Q: The target is a DUF1326 domain-containing protein from Pseudomonadota, with this sequence: MAEKHNWQLNGTYFETCNCETACPCVWFNPPSEGDCKLFIAWHIDTGHFNDIPLEDLNVGLACFSPGHMKDGNWQVALYLDERANQAQQEALTTIYGGKVGGHLAVLMSFVGEVLGVKTVPMEYKEEGKKRSLVIPHIAAAEIEAIEGTSGREATITNPPLCVVPSHPAVVARSKKYTYQDFTFNWEISDRNGYFSPFTYQP

The binder is a 117-residue nanobody that starts as: QWQLVESGGGLVQAGGSLRLSCTASGFSVKNYNSGWYRQTAGNEREWVAFINIGGGTNYADSVKGRFTISRDNAKNTVYLQMNSLKPEDTAVYYCAAIDFDRFSFSWGQGTPVTVSS

The predicted pose of the binder on its target:
Amino acid sequence: MAEKHNWQLNGTYFETCNCETACPCVWFNPPSEGDCKLFIAWHIDTGHFNDIPLEDLNVGLACFSPGHMKDGNWQVALYLDERANQAQQEALTTIYGGKVGGHLAVLMSFVGEVLGVKTVPMEYKEEGKKRSLVIPHIAAAEIEAIEGTSGREATITNPPLCVVPSHPAVVARSKKYTYQDFTFNWEISDRNGYFSPFTYQP
Amino acid sequence: QWQLVESGGGLVQAGGSLRLSCTASGFSVKNYNSGWYRQTAGNEREWVAFINIGGGTNYADSVKGRFTISRDNAKNTVYLQMNSLKPEDTAVYYCAAIDFDRFSFSWGQGTPVTVSS
């Protein structure tokens, strides 16, 4: 089966959720609280969809899983960077909607309900061991890598439920994780986080 | 070796119905997400529906209310019930299983569907 689109995204991925660090779900163990309240942030360093450049744009995904993430039935909301022009928004919606293969098609196969797709202001920051994304009035996700033995970052490589394909994930802990949109209103801290580079393609 | 075999395609008049089947071997459909895609000549593959391990379903806007994806774990088979068919539904329909260990799809060979006006 040949793909009809030429696309690739490279950048920085981070996530945070309500499970304890390091998240039991990536090992197929039960989620710490029985459900998963997940926020994912992507910052695109380089990328394109056909002729449309996508660098410097941010994407957020809020996800509620009523049980283990592997069982699906997720409720999700997708947030696109307001700096994206119309062509860029259409490209991101196509890629992140899982319509053109790759890792995001796998992720979207777990979705039971899409609550909405919104274009919003987003502020991404990366400072050493810290990653954050803020969507005014909706979300604030701030994580910091935990220090491993010898002062080095602790990482997870190749877990059974892959966090980010082809890259080790740095284990982190949330300093702040708030989300309020649709029917959700949660405030979480000192819980699981991961960050790593990402490379997505068909 | 994972295999997916589609069946149930054919020629149908507009407004009619078809039920597509996808029988899996080499793995159990209960343990993976499954989906249906369709493709016309010279065009990109179009997503139609997903069913996940927990039974949640999602559909493309163009088929919502007309198509239903389902799964029979005992028969190791995924179905697509297509009602109120339109000429625009004419395509080759492909079954997919999502292999989250490799973050890739395993595809069947496809079954053609033609909806005459």

How does it sit on the target?

A: The prediction cannot place it with any confidence. Every structure and outcome here is computed, and none is confirmed by experiment. Residues are numbered sequentially along each chain, without an antibody numbering scheme.

Q: The first step changes Ile98 to Val and Phe100 to Leu in the binder's CDR3 loop. What happens?

A: Computed binding goes up sharply, and this becomes the running best. The nanobody now has a defined position, with Leu100 against target Phe110 and Val98 grazing target Val106 and Ser109. Smaller side chains may let the loop settle against this helix, but neither substitution can be credited separately.

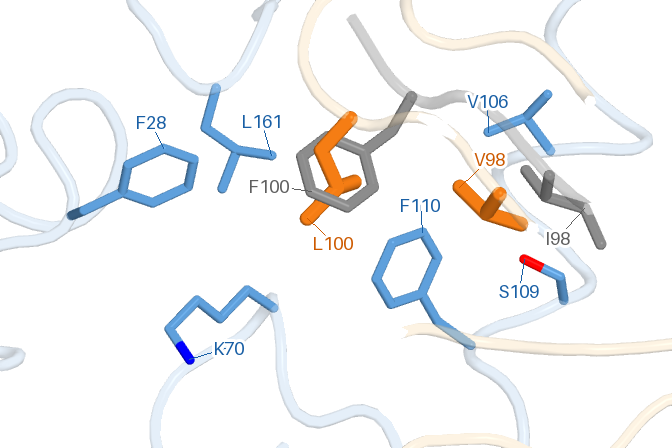
Ile98 to Val and Phe100 to Leu, with old side chains gray, new ones orange, and target residues, including Val106, Ser109 and Phe110, blue. Dashes in these pictures mark polar contacts in a single prediction; the discussion ignores those that don't recur across predictions.

Q: With those kept, what about Gly56 to Ser in CDR2?

A: It comes out behind in the prediction and is dropped. Gly56 only brushes target Asn73 and Gly112, whereas serine packs against Asn73 and hydrogen-bonds to it. Binder Gly54 and Asn58 also gain hydrogen bonds, but binder Asn52 loses its bond to the Asn73 backbone and its packing on target Phe110. Those losses may outweigh the gains.

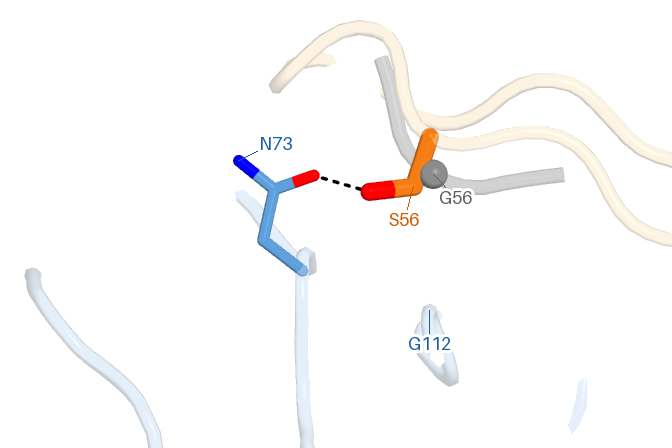
Gly56 to Ser beside target Asn73 and Gly112.

Q: And Asn33 to Trp in CDR1, with Phe103 to Met in CDR3?

A: This variant is expected to be a much weaker binder than the running best. Asn33 hydrogen-bonds to the backbone and side chain of target Ser109 and packs against Ser109 and Phe110, while Phe103 rests on target His103, Val106 and Cys162. With both replaced, no reliable placement emerges, and either substitution could be responsible.

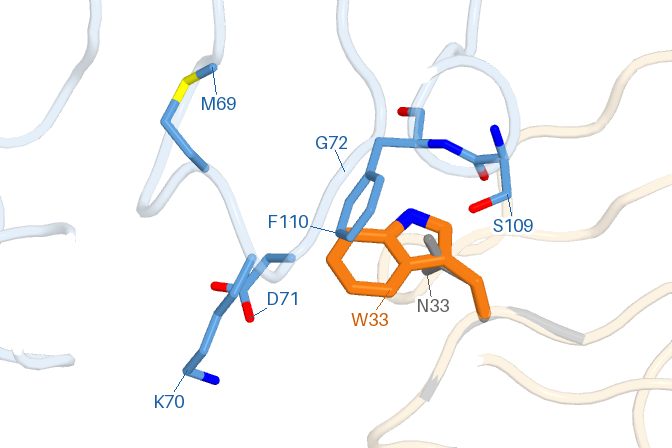
Asn33 to Trp, laid onto the earlier design's pose, near target Asp71, Ser109 and Phe110.

Q: How do Asn58 to Tyr in CDR2 and Phe103 to Tyr fare together?

A: They are predicted to impair binding severely. Asn58 makes only glancing contact with target Val111 and Gly112, and tyrosine adds a large ring there. At binder position 103, it adds a hydroxyl to a ring in largely nonpolar surroundings. The pose becomes uncertain, so the contacts cannot say which matters.

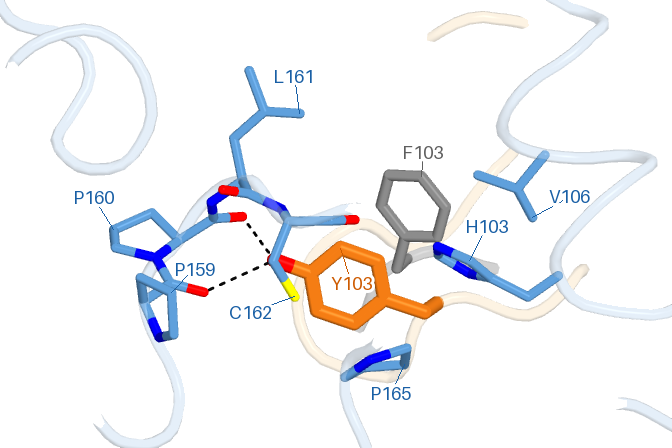
Phe103 to Tyr among target His103, Val106, Cys162 and Pro165.

Q: What does Gly54 to Ala do in CDR2?

A: Computed binding goes down. Alanine keeps glycine's backbone-to-backbone hydrogen bond with target Asp71 and adds packing there. However, binder Asn52 loses its bonds to the backbones of target Asn73 and Phe110, along with its packing on Phe110. The extra methyl may nudge the loop out of position.

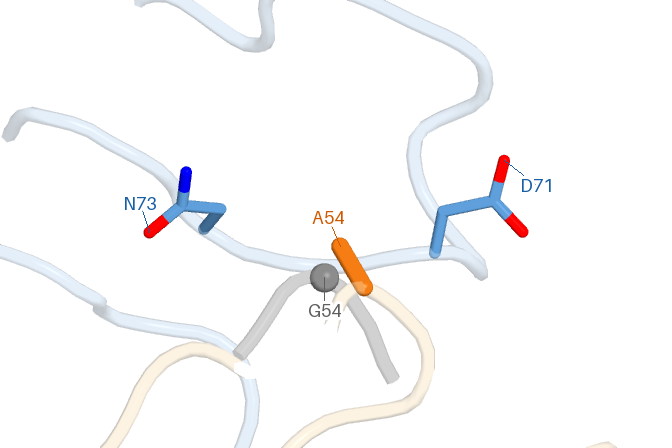
Gly54 to Ala next to target Asp71 and Asn73.

Q: What about Phe50 to Lys, also in CDR2?

A: That is expected to reduce affinity greatly. Phe50 lies against target Met108 and Ser109, and with lysine the nanobody has no dependable pose. A flexible, charged side chain is probably a poor replacement for a broad nonpolar ring on this helix.

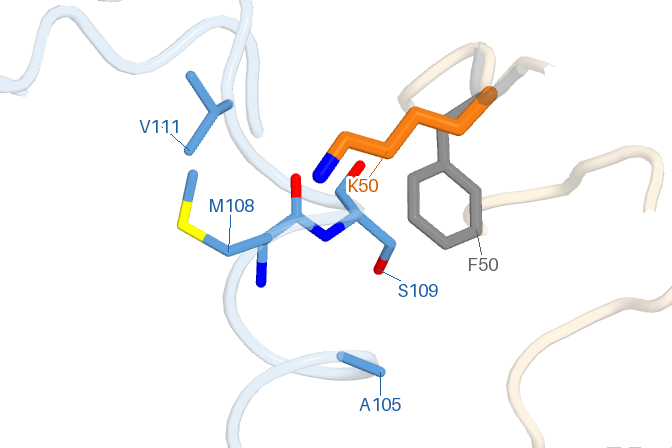
Phe50 to Lys, laid onto the earlier design's pose, near target Met108 and Ser109.

Q: And Phe50 to Ile?

A: It also comes out far behind in the prediction. Isoleucine still meets target Ser109 but loses Met108, which suggests that the position needs phenylalanine's reach or flat shape as well as its hydrophobicity.

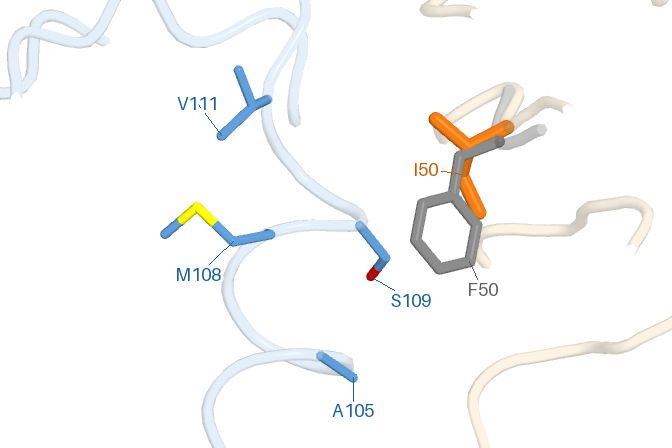
Phe50 to Ile with target Ala105, Met108, Ser109 and Val111.

Q: What follows from Asn33 to Met?

A: Computed binding drops steeply, and the binder's placement is unresolved. Methionine is longer and lacks asparagine's amide, so it probably cannot reproduce the hydrogen bonds to target Ser109.

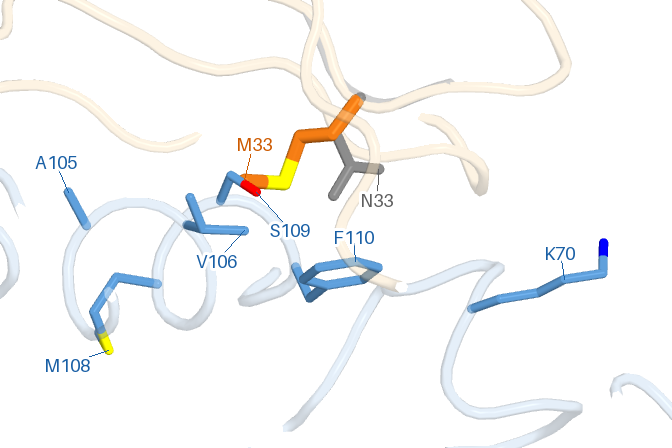
Asn33 to Met, laid onto the earlier design's pose, near target Val106, Ser109 and Phe110.

Q: Suppose CDR2 takes Ile53 to Lys and Gly54 to Leu?

A: The pair is expected to make a far weaker binder. In the running best, Ile53 packs against target Asp71 and Gly54 bonds to its backbone. Lysine could in principle pair with that aspartate, but the variant has no trustworthy pose. Leucine may crowd the turn, though its effect cannot be separated from lysine's.

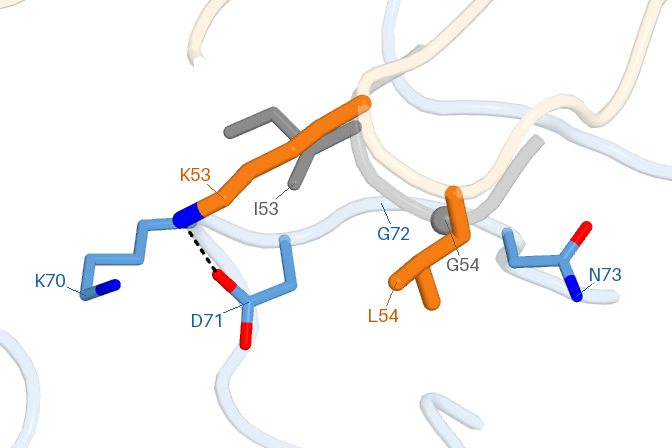
Ile53 to Lys and Gly54 to Leu beside target Lys70, Asp71, Gly72 and Asn73.

Q: How does Asn33 to Phe compare with the running best?

A: It falls far behind in the prediction, again without a settled pose. The ring cannot supply asparagine's hydrogen bonds to target Ser109. As with methionine, the likely problem is a larger, nonpolar side chain at a compact polar contact.

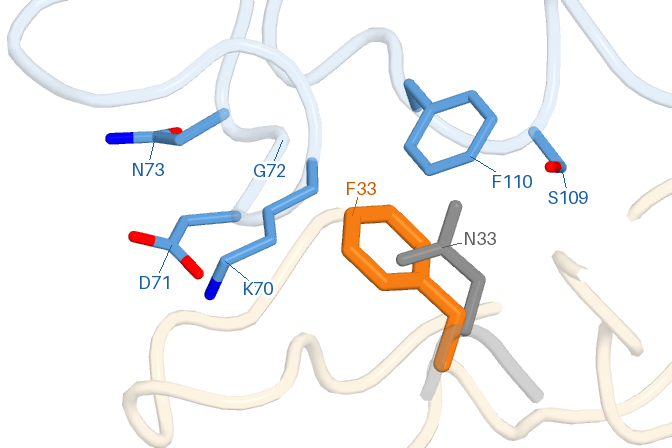
Asn33 to Phe near target Asp71, Gly72, Ser109 and Phe110.

Q: What about Phe103 to Trp?

A: It is expected to enhance affinity, and joins Val98 and Leu100 in the running best. Tryptophan keeps the packing on target His103 and Val106 and trades Cys162 for Leu107 and Pro165. It also hydrogen-bonds to the backbone and side chain of His103. Its larger ring system, which carries an NH donor, plausibly fills this site better.

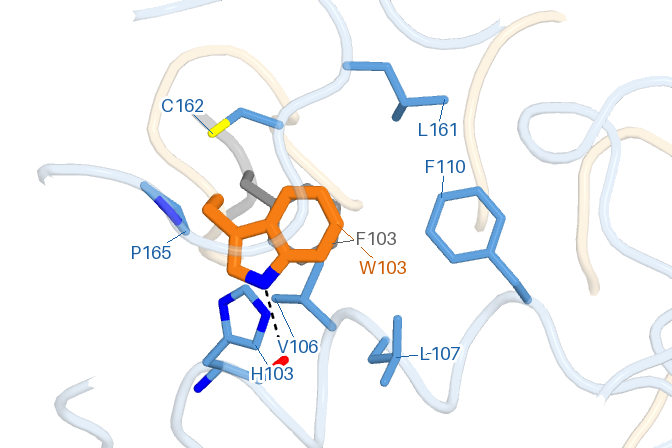
Phe103 to Trp among target His103, Val106, Leu107, Cys162 and Pro165.

Q: On that background, what do Asn52 to Tyr and Gly56 to Asn do in CDR2?

A: They are predicted to impair binding greatly. Asn52 packs against target Gly72 and Phe110 and hydrogen-bonds to the backbones of Asn73, Phe110 and Val111. The variant cannot be placed confidently. Disruption of that network is a likely cause, although Asn56 may contribute.

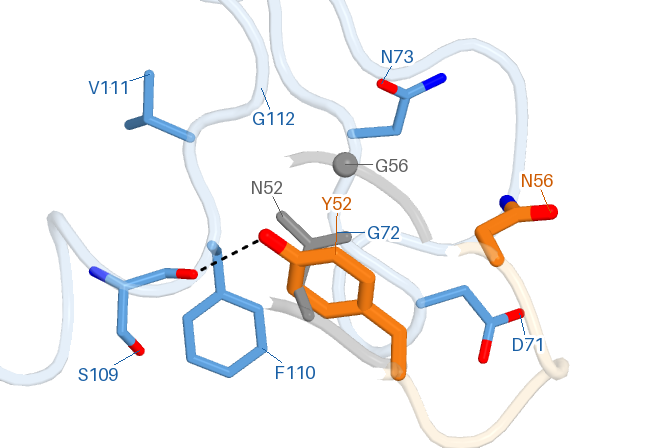
Asn52 to Tyr and Gly56 to Asn near target Gly72, Asn73, Phe110 and Val111.

Q: And Asn58 to Leu?

A: Computed binding goes up, so Leu58 is carried forward. In the preceding design, Asn58 only skims target Val111 and Val114. Leucine packs against Val111, and binder Trp103 picks up contact with target Cys162. A nonpolar side chain seems a better partner for the valine.

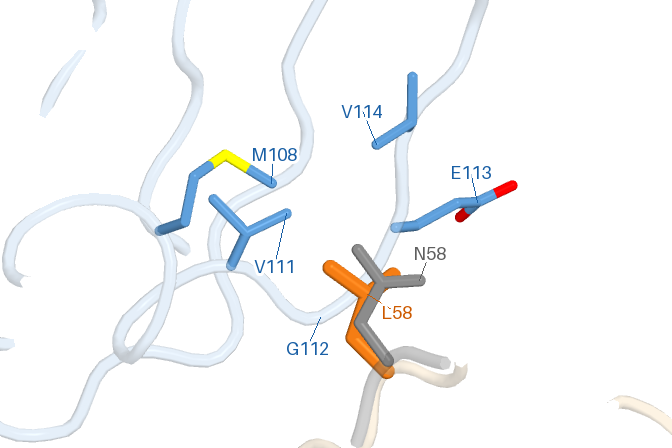
Asn58 to Leu beside target Val111, Gly112 and Val114.

Q: What is the effect of Phe50 to Leu?

A: It is expected to reduce affinity, and Phe50 stays. Like isoleucine, leucine retains target Ser109 but gives up Met108, again suggesting that the aromatic ring is better at spanning both.

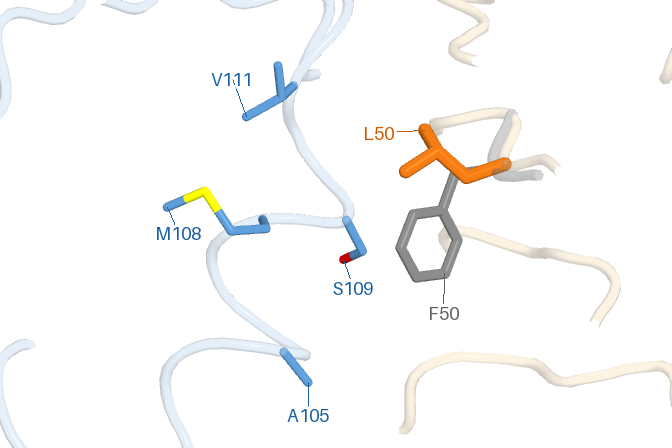
Phe50 to Leu with target Ala105, Met108, Ser109 and Val111.

Q: What does Asn52 to Tyr do by itself?

A: It comes out far behind the running best in the prediction. Tyrosine packs against target Asp71, Gly72, Ser109 and Phe110 and bonds to the Ser109 backbone, while binder Leu58 gains contact with target Gly112. But asparagine's hydrogen bonds to the target backbone are gone, and binder Asn33 loses its bonds and packing with Ser109. The ring appears to disrupt two polar anchors at once.

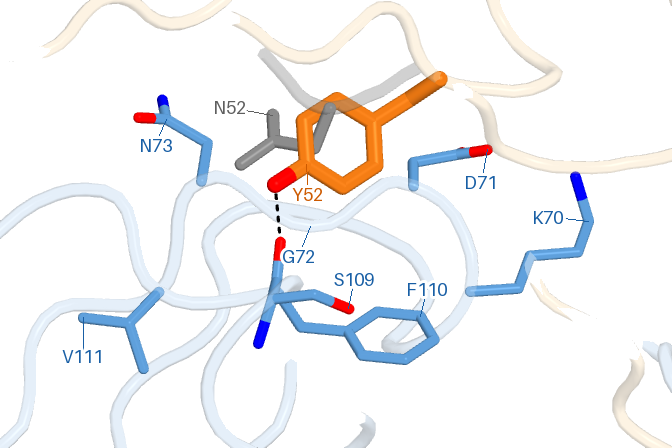
Asn52 to Tyr among target Asp71, Gly72, Asn73, Ser109 and Phe110.

Q: Which design is best overall?

A: The one combining Ile98 to Val, Phe100 to Leu, Phe103 to Trp and Asn58 to Leu. It is expected to be a much stronger binder than the start, and its interface is confidently predicted. Its sequence is: QWQLVESGGGLVQAGGSLRLSCTASGFSVKNYNSGWYRQTAGNEREWVAFINIGGGTLYADSVKGRFTISRDNAKNTVYLQMNSLKPEDTAVYYCAAVDLDRWSFSWGQGTPVTVSS

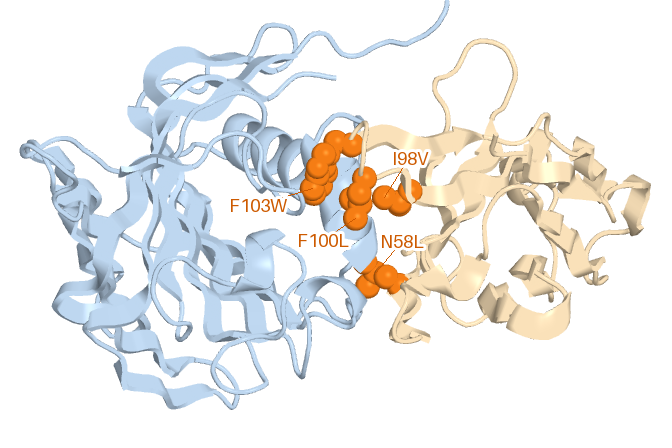
The whole final complex, with the target pale blue, the binder pale orange, and side chains that differ from the start as orange spheres.

Q: What does this target want from a binder?

A: The predictions favor nonpolar packing along target residues His103 to Val111. On the binder, that means tryptophan at 103, phenylalanine at 50, leucine at 58, and the smaller Val98 and Leu100, assessed only as a pair. Binder Phe105 also rests on target Ala105 and Val106, and framework Glu44 meets target Glu3, Lys4 and His5, though neither position is varied.

They also favor compact hydrogen-bonding side chains at two binder positions: Asn33 for target Ser109, and Asn52 for the target backbone. Nearby, binder Ile53 meets target Asp71, and glycines at 54 and 56 appear to preserve Asn52's fit. The predictions argue against bulky replacements for either asparagine, aliphatic or charged replacements for Phe50, and substitutions that add local contacts at the cost of those hydrogen bonds.